A helix that settles against a partly oily, partly polar surface must solve two chemical problems at once: it has to cover nonpolar side chains closely, and it has to avoid stranding nearby polar groups without partners. This site on MOB kinase activator 2 (isoform X1) posed both, with tyrosines and leucines lying between exposed backbone and acidic residues.

Target sequence: MVALTVLPPGVDQAEWLASNTVAFFKHINLFSSALSEFCTPSTCPTACGPGDTVYVWTDDHGRKLKCSAPLYFDYAMSYIQELLTDEEVFPTKAGKKQLFMLNSCPSTCPNFKPVSFINFFPGSVFPTGFVFLVQKVFLLFFRTLAHIYCSHYRETLALGLHPHLNTLFAHLTLFCQQHSLLDPEDTEPMQDLITALGQQA

Starting binder, a 77-residue minibinder: MSSSSDSEELRAFKRRLNSRLKEALSIAKNKEELEEAAEDLEKIVEEEEKNFPPEGRRKLRSTLLIIQLILAIKANR

In silico complex, binder last:
């Protein structure tokens, strides 16, 4: 697990963050889609995390929107997808040609964009504040998995997806720790679980 | 420190819940015993949470949720 999160020697940090952001989006989007039938406006009228924490969406105008969990996470995944497909934010080695191939993902995997083959050019220019945007994205990844643990773990068990969820969350939280992507205040409600998952190493 | 406003009673109850978690993780022999421990802890919280104001109840439920997740992870590993 640690070897998967540490910046490899000679690799640009922004490129490393970008590649992993895309990889986590792929896995988290697919995982949440598998549970989407259990997360409805009636079962989850608010986007909750541990301790009845309520996640509130902030729109482009700074307005705070209190919404159901499915709506909140749809906003979150749409926001992330827009960032990942914006060449000004996530430049690709092959330019726009590779990005078009990603947007042509087969219908058997709708809204899932496998970006593992994207190569970022050595010397690619990421925007000022790229790390800040990555931090915002990883907070949304964290909240997505936190909600699944708090509200949908029974269904996760019933579908046999719990080993994948546990590995994905352990990987995500270790990556965030390695690169300082999450504030301790946001992870604190889950910290004992994060610690327990880390003891498997 | 983030819980410096917590009553001594709330902190003591949280310590009791965590102590029971550690005991369950140490002595449980199988999945069923871990599931039983999770149910027992929930019953304890249901019975005693009414001794606390709403803020304290929320904090106890958060603690219980995390404890139950840890037990479930162990039970299904």
């Amino acid at each position: 697990m640690v070897a998967l999160t540490v910046l490899p020697p000679g690799v640009d940090q922004a490129e490393w963050l970008a590649s992993n952001t895309v990889a986590f989006f792929k896995h988290i989007n697919l995982f949440s889609s598998a549970l989407s039938e259990f997360c409805t406006p009636s079962t989850c009228p608010t986007a909750c995390g541990p301790g009845d924490t309520v996640y509130v969406w902030t729109d482009d105008h700074g307005r705070k929107l209190k919404c159901s969990a499915p709506l909140y996470f749809d906003y979150a995944m749409s926001y992330i997808q827009e960032l990942l497909t914006d060449e000004e934010v996530f430049p690709t080695k092959a330019g726009k040609k590779q990005l078009f191939m990603l947007n042509s993902c087969p219908s058997t995997c709708p809204n899932f964009k496998p970006v593992s083959f994207i190569n970022f050019f050595p010397g690619s220019v990421f925007p000022t504040g790229f790390v800040f945007l990555v931090q915002k994205v990883f907070l949304l990844f964290f909240r997505t998995l936190a909600h699944i643990y708090c509200s949908h773990y029974r269904e996760t068990l019933a579908l046999g997806l719990h080993p994948h969820l546990n590995t994905l969350f352990a990987h995500l939280t270790l990556f965030c720790q390695q690169h300082s992507l999450l504030d301790p205040e946001d992870t604190e409600p889950m910290q004992d679980l994060i610690t327990a998952l880390g003891q498997q190493a | 420190m983030s819980s410096s406003s917590d009553s001594e009673e709330l902190r003591a109850f949280k310590r009791r819940l965590n102590s029971r978690l550690k005991e369950a993780l140490s002595i449980a022999k199988n999945k069923e015993e871990l599931e039983e421990a999770a149910e027992d802890l929930e019953k304890i919280v249901e019975e005693e949470e009414k001794n606390f104001p709403p803020e304290g109840r929320r904090k106890l439920r958060s603690t219980l949720l995390i404890i139950q997740l840890i037990l479930a992870i162990k039970a299904n590993r």

The binder met the target mainly through helix 3. All structures and outcomes here were computed, with each mutation's effect inferred from a predicted interface rather than measured. Each variant was made from, and compared with, the best design so far, called the template.

## Variant 1: L69Y

The binder's Leu69, in helix 3, lay against target Tyr149, Tyr153 and Leu193. As a result of L69Y, predicted affinity fell sharply. The model could no longer place the binder reliably, perhaps because a rigid phenol ring was too large for this space.

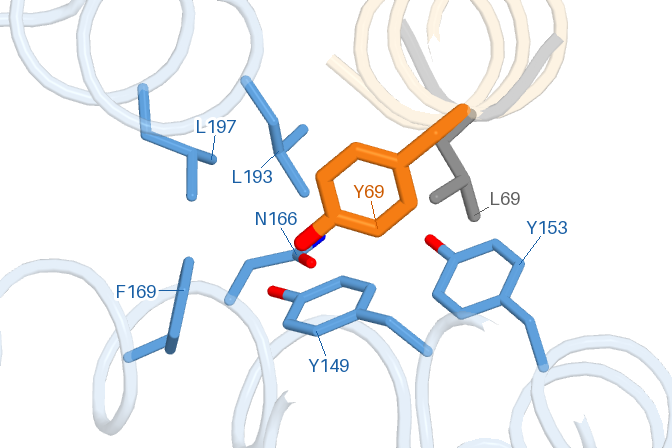
L69Y, overlaid on the template's pose near Tyr149, Tyr153 and Leu193, with the old side chain gray, the new one orange and target residues blue. These views use one predicted model apiece and draw its polar contacts as dashes; the text goes by what most predictions agree on, which may be fewer bonds.

## Variant 2: N76L

Near the end of helix 3, binder Asn76 touched target Leu157 and made a backbone hydrogen bond to His162. Under N76L, predicted affinity went far down. No dependable pose emerged. Leucine is similar in size, so asparagine's polarity or backbone preferences may have mattered.

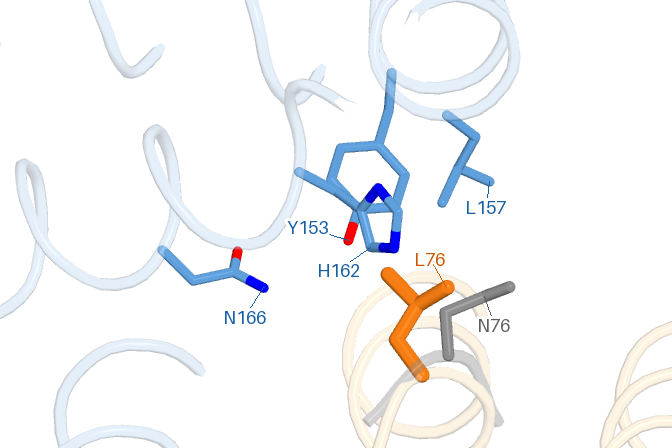
N76L, overlaid on the template's pose near Leu157 and His162.

## Variant 3: R58Q/L69I

Binder Arg58, early in helix 3, only grazed target Gly51 and Asp52, while Leu69 met the tyrosines and Leu193. R58Q/L69I gave a large predicted loss. The binder's placement became uncertain, and the removed charge could not be separated from the altered branching as a cause.

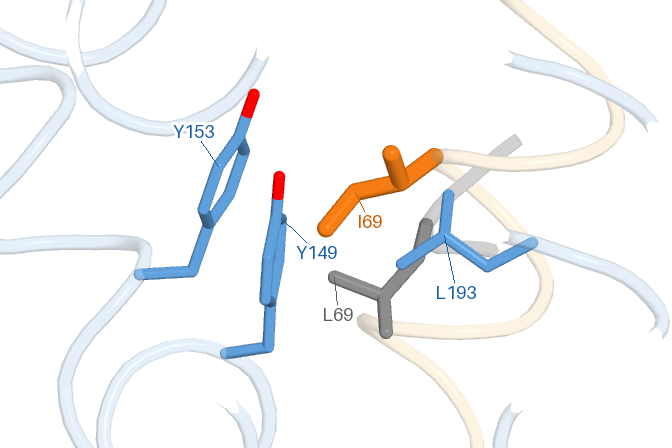
L69I beside Tyr149, Tyr153 and Leu193.

## Variant 4: R58K/L69P

The same binder positions, one peripheral and one central, became lysine and proline. As a result of R58K/L69P, modelled affinity dropped steeply. There was no credible pose. Lysine kept the charge, making proline the likelier culprit, since it lacks the backbone NH that a helix needs.

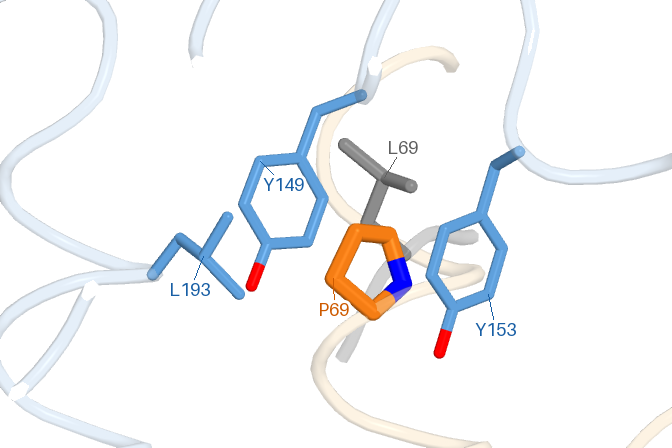
L69P, overlaid on the template's pose near Tyr149, Tyr153 and Leu193.

## Variant 5: A72M

Binder Ala72, in helix 3, rested against target Tyr153. Under A72M, predicted affinity held about steady. Methionine touched the same tyrosine and found no further partner, suggesting spare room but little to gain. The template kept alanine.

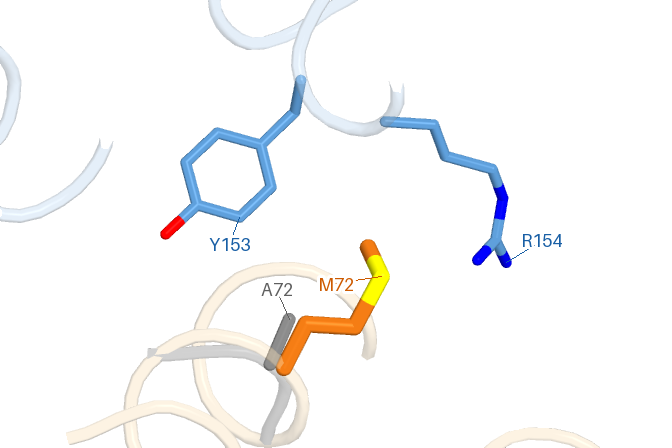
A72M beside Tyr153 and Arg154.

## Variant 6: R58P/L69V/N76I

These mutations replaced the binder's Arg58 near target Gly51, Leu69 at the tyrosines, and Asn76 at Leu157 and His162. The variant showed a large predicted loss. No reliable pose remained. Proline could have distorted the helix, valine left a gap, or isoleucine displaced a useful amide.

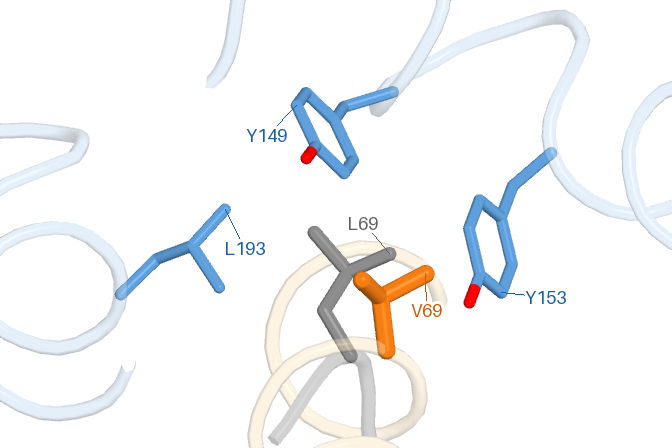
L69V beside Tyr149, Tyr153 and Leu193.

## Variant 7: S62A/N76D

Binder Ser62, in helix 3, brushed target Pro50 and Gly51, while Asn76 met Leu157 and His162. As a result of S62A/N76D, computed affinity decreased greatly. The complex could not be modelled with confidence. Aspartate's charge may have been costly beside a leucine, though S62A could also have contributed.

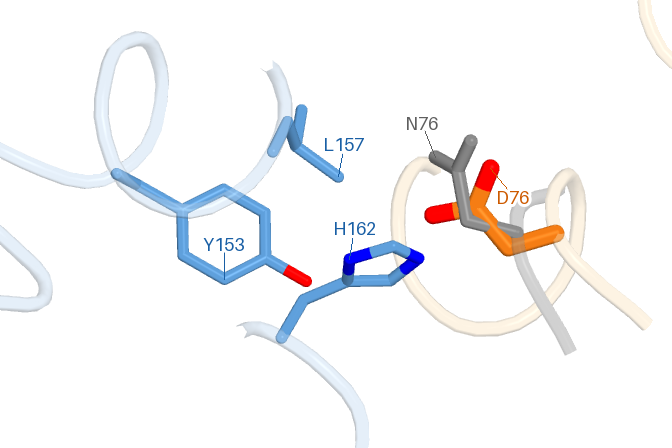
N76D beside Tyr153, Leu157 and His162.

## Variant 8: R58K/L69R

Again the binder's Arg58, near target Gly51, and Leu69, against the tyrosines and Leu193, changed together. Under R58K/L69R, predicted affinity went far down. The model found no trustworthy pose. Burying arginine's charge among nonpolar groups seemed a likelier cause than the conservative lysine.

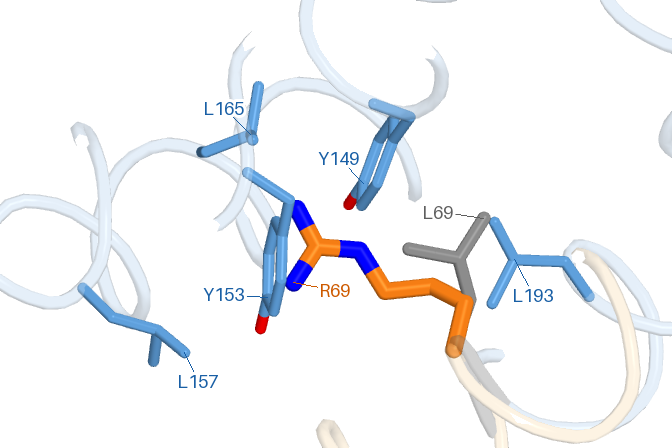
L69R, overlaid on the template's pose near Tyr149, Tyr153 and Leu193.

## Variant 9: R58S/I70L

Binder Ile70, in helix 3, spanned target Asp192, Leu193 and Ala196, and Arg58 skirted Gly51 and Asp52. R58S/I70L brought a plain predicted loss. Leu70 retained only Leu193, and Ser58 just reached Asp52. Moving the branch point may have spoiled the fit, although the arginine was lost too.

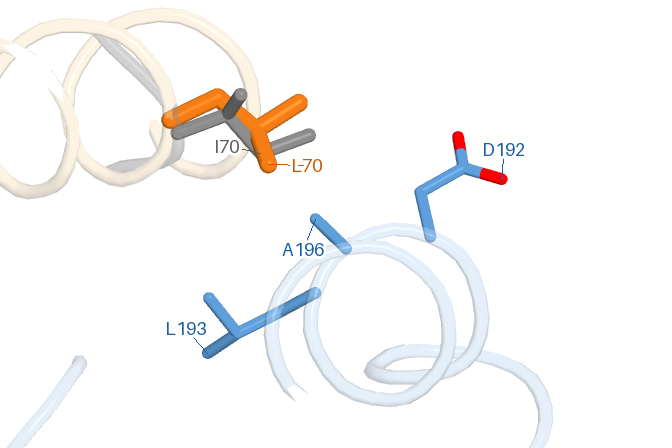
I70L beside Asp192, Leu193 and Ala196.

## Variant 10: K50P/L65Q/K74R

Binder Leu65, in helix 3, lay against target Pro50 and Cys150, whereas Lys50 in helix 2 and Lys74 in helix 3 had no lasting target contact. As a result of K50P/L65Q/K74R, predicted affinity rose greatly, and all three mutations entered the template.

Gln65 still touched Cys150 and now hydrogen bonded to the backbone of target Gly51 and Cys150. Binder Ser62 and Ile66 also settled against target Pro50. An amide can satisfy backbone groups that leucine merely covers, which plausibly explained the gain. The other two new residues stayed off the target, but indirect contributions could not be excluded.

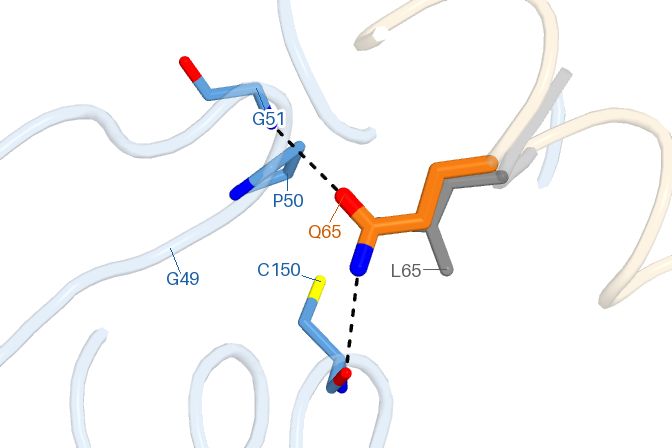
L65Q beside target Gly49, Pro50, Gly51 and Cys150.

## Variant 11: A72M

In the new template, binder Ala72 still faced target Tyr153. Under A72M, predicted affinity was essentially unchanged. Met72 kept that contact and binder Ile73 also reached the ring, but the extra coverage apparently added little. Alanine stayed.

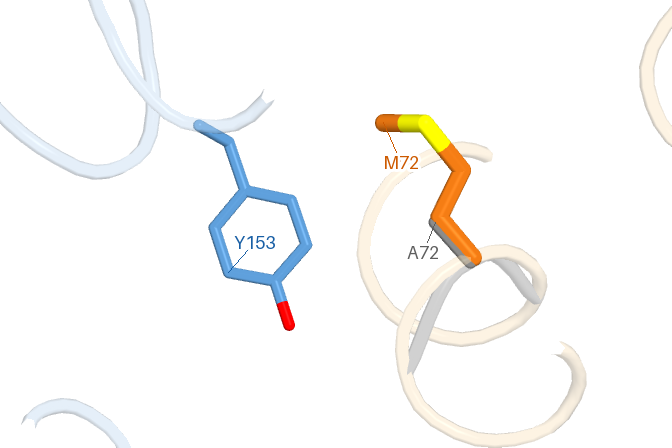
A72M beside Tyr153.

## Variant 12: N18R

Binder Asn18, in helix 1, lay at the limit of contact with target Asp192. N18R produced a clear predicted gain and joined the template. Arg18 lay against Asp192 and formed a salt bridge with it, while binder Ile73 gained Tyr153. Greater reach and a complementary charge probably let helix 1 support the interface.

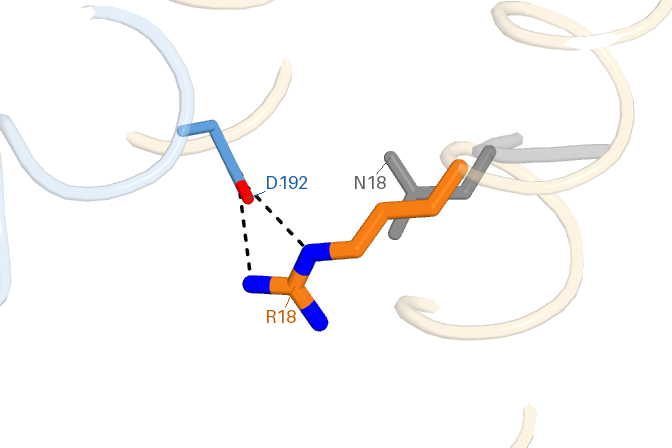
N18R beside Asp192.

## Variant 13: R58G/I70T/I73E

Binder Arg58 skimmed target Gly51, Ile70 covered Asp192, Leu193 and Ala196, and Ile73 touched Tyr153 and Asn166. As a result of R58G/I70T/I73E, predicted affinity fell sharply.

Gly58 hardly reached Asp52, Thr70 kept only Leu193 and hydrogen bonded to its backbone, and Glu73 lay against Leu193 and Leu197. Elsewhere, binder Ile66 lost Asp192. New contacts appeared, including a salt bridge from Arg18 to target Glu188, but they evidently did not compensate. A carboxylate among leucines was one likely cost.

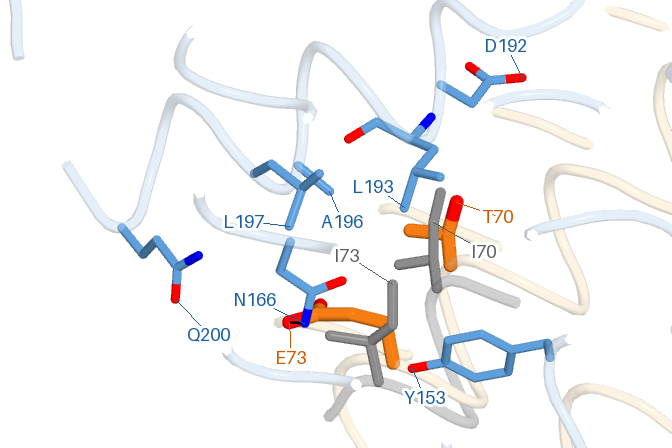
I73E and I70T near Tyr153, Asn166, Leu193, Ala196 and Leu197.

## Variant 14: G56S

Binder Gly56, early in helix 3, had no persistent target contact. Under G56S, computed affinity stayed about level. Serine also remained clear of the target, which probably explained the indifference. The template kept glycine.

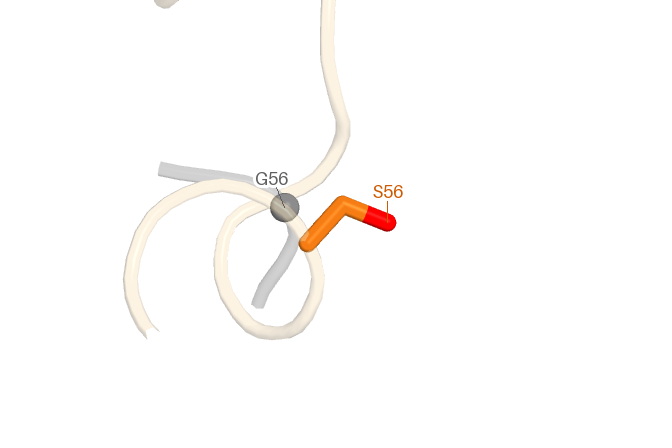
G56S, with no target residue close enough to be drawn.

## Variant 15: Q65H/I70M

Binder Gln65 bridged the backbone of target Gly51 and Cys150, while Ile70 met Asp192, Leu193 and Ala196. Q65H/I70M led to a large predicted loss. His65 kept the bond to Cys150 but not Gly51, and Met70 missed Ala196. Binder Ser62 also lost target Pro50, and Ile66 lost Asp192 and Leu193. Either new shape could have unseated the helix.

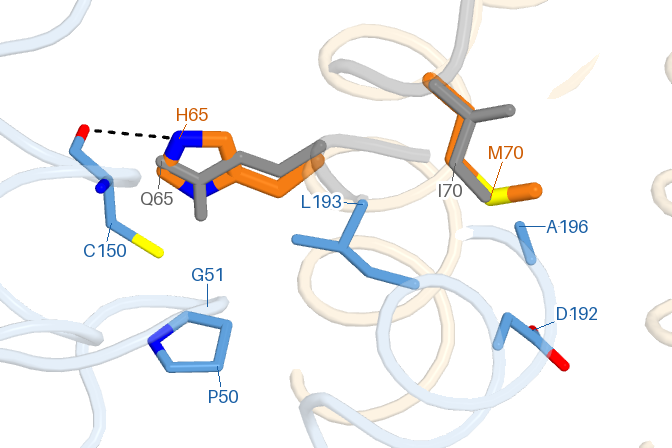
Q65H and I70M near Gly51, Cys150, Asp192, Leu193 and Ala196.

## Variant 16: I66K

Binder Ile66, in helix 3, sat among target Pro50, Met190, Asp192 and Leu193. As a result of I66K, predicted affinity dropped steeply. No convincing pose survived. Despite the nearby aspartate, this position appeared too enclosed and nonpolar for a charged amine.

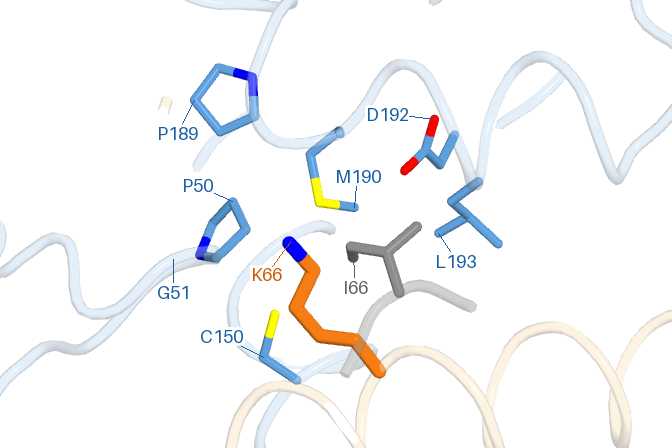
I66K among Pro50, Met190, Asp192 and Leu193.

## Variant 17: Q65S/N76Q

These mutations shortened binder Gln65, bonded to target Gly51 and Cys150, and lengthened Asn76, beside Leu157 and His162. Under Q65S/N76Q, modelled affinity went far down. Ser65 made no stable contact, Gln76 kept Leu157 without the His162 bond, and Ser62 left target Pro50. Both positions stayed polar, so side-chain length probably mattered at one or both.

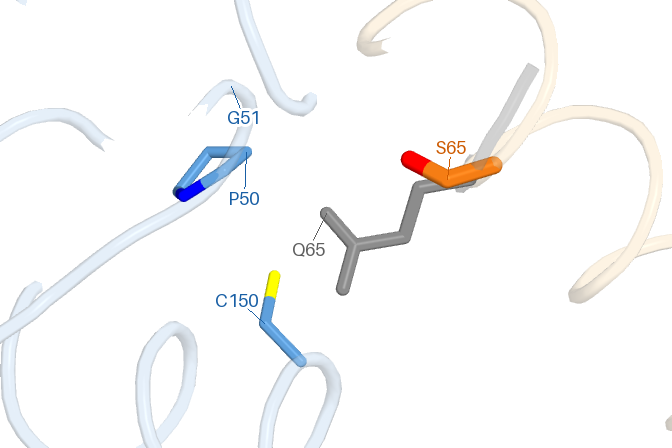
Q65S near Pro50, Gly51 and Cys150.

## Variant 18: S62G/L69I

Binder Ser62 leaned on target Pro50, and Leu69 now touched Tyr149 and Tyr153. S62G/L69I yielded a clear predicted gain and became the template. Gly62 only brushed Pro50 and Gly51, Ile69 contacted Tyr149 and Leu193, and binder Ile73 left Tyr153.

The contacts did not readily explain the gain, and neither mutation was tested alone. L69I had accompanied a large predicted loss in variant 3, so its effect seemed to depend on the surrounding sequence, or R58Q had caused that loss.

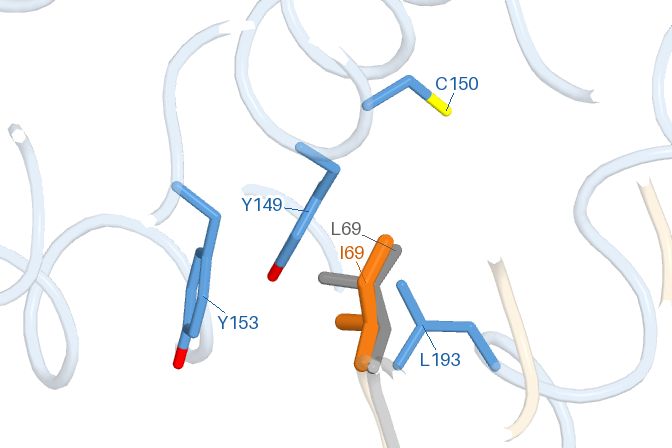
L69I beside Tyr149, Cys150, Tyr153 and Leu193.

## The resulting design

Variant 18 was the best overall, carrying N18R/K50P/S62G/L65Q/L69I/K74R. Its interface was modelled confidently, and its predicted affinity was far above that of the start.

Final binder: MSSSSDSEELRAFKRRLRSRLKEALSIAKNKEELEEAAEDLEKIVEEEEPNFPPEGRRKLRGTLQIIQIILAIRANR

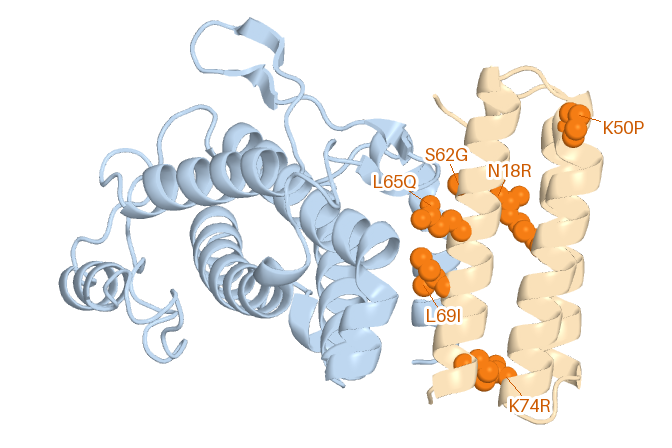
The final complex, with the target pale blue, the binder pale orange and side chains that differ from the start as orange spheres.

## What the target wanted

The predictions favored a compact aliphatic core on binder helix 3: Ile66 against target Pro50, Met190 and Leu193, leucine or, in the final context, isoleucine at 69 against Tyr149, and Ile70 against Leu193 and Ala196. Ile73 stayed beside target Asn166, and position 72 accepted alanine or methionine at Tyr153.

Around that core, they favored polar groups of the proper reach: Gln65 for the backbone of target Gly51 and Cys150, Arg18 for Asp192, and Asn76 beside Leu157 and His162. Binder Arg58, never mutated alone, ended by touching target Gly51 and hydrogen bonding to Thr53, and glycine suited position 62 alongside Ile69.

The clearest things to avoid, by these predictions, were lysine at 66, tyrosine at 69 and leucine at 76. Combined mutations also argued, less directly, against other charges or proline in the core, and against replacing Gln65 or Ile70.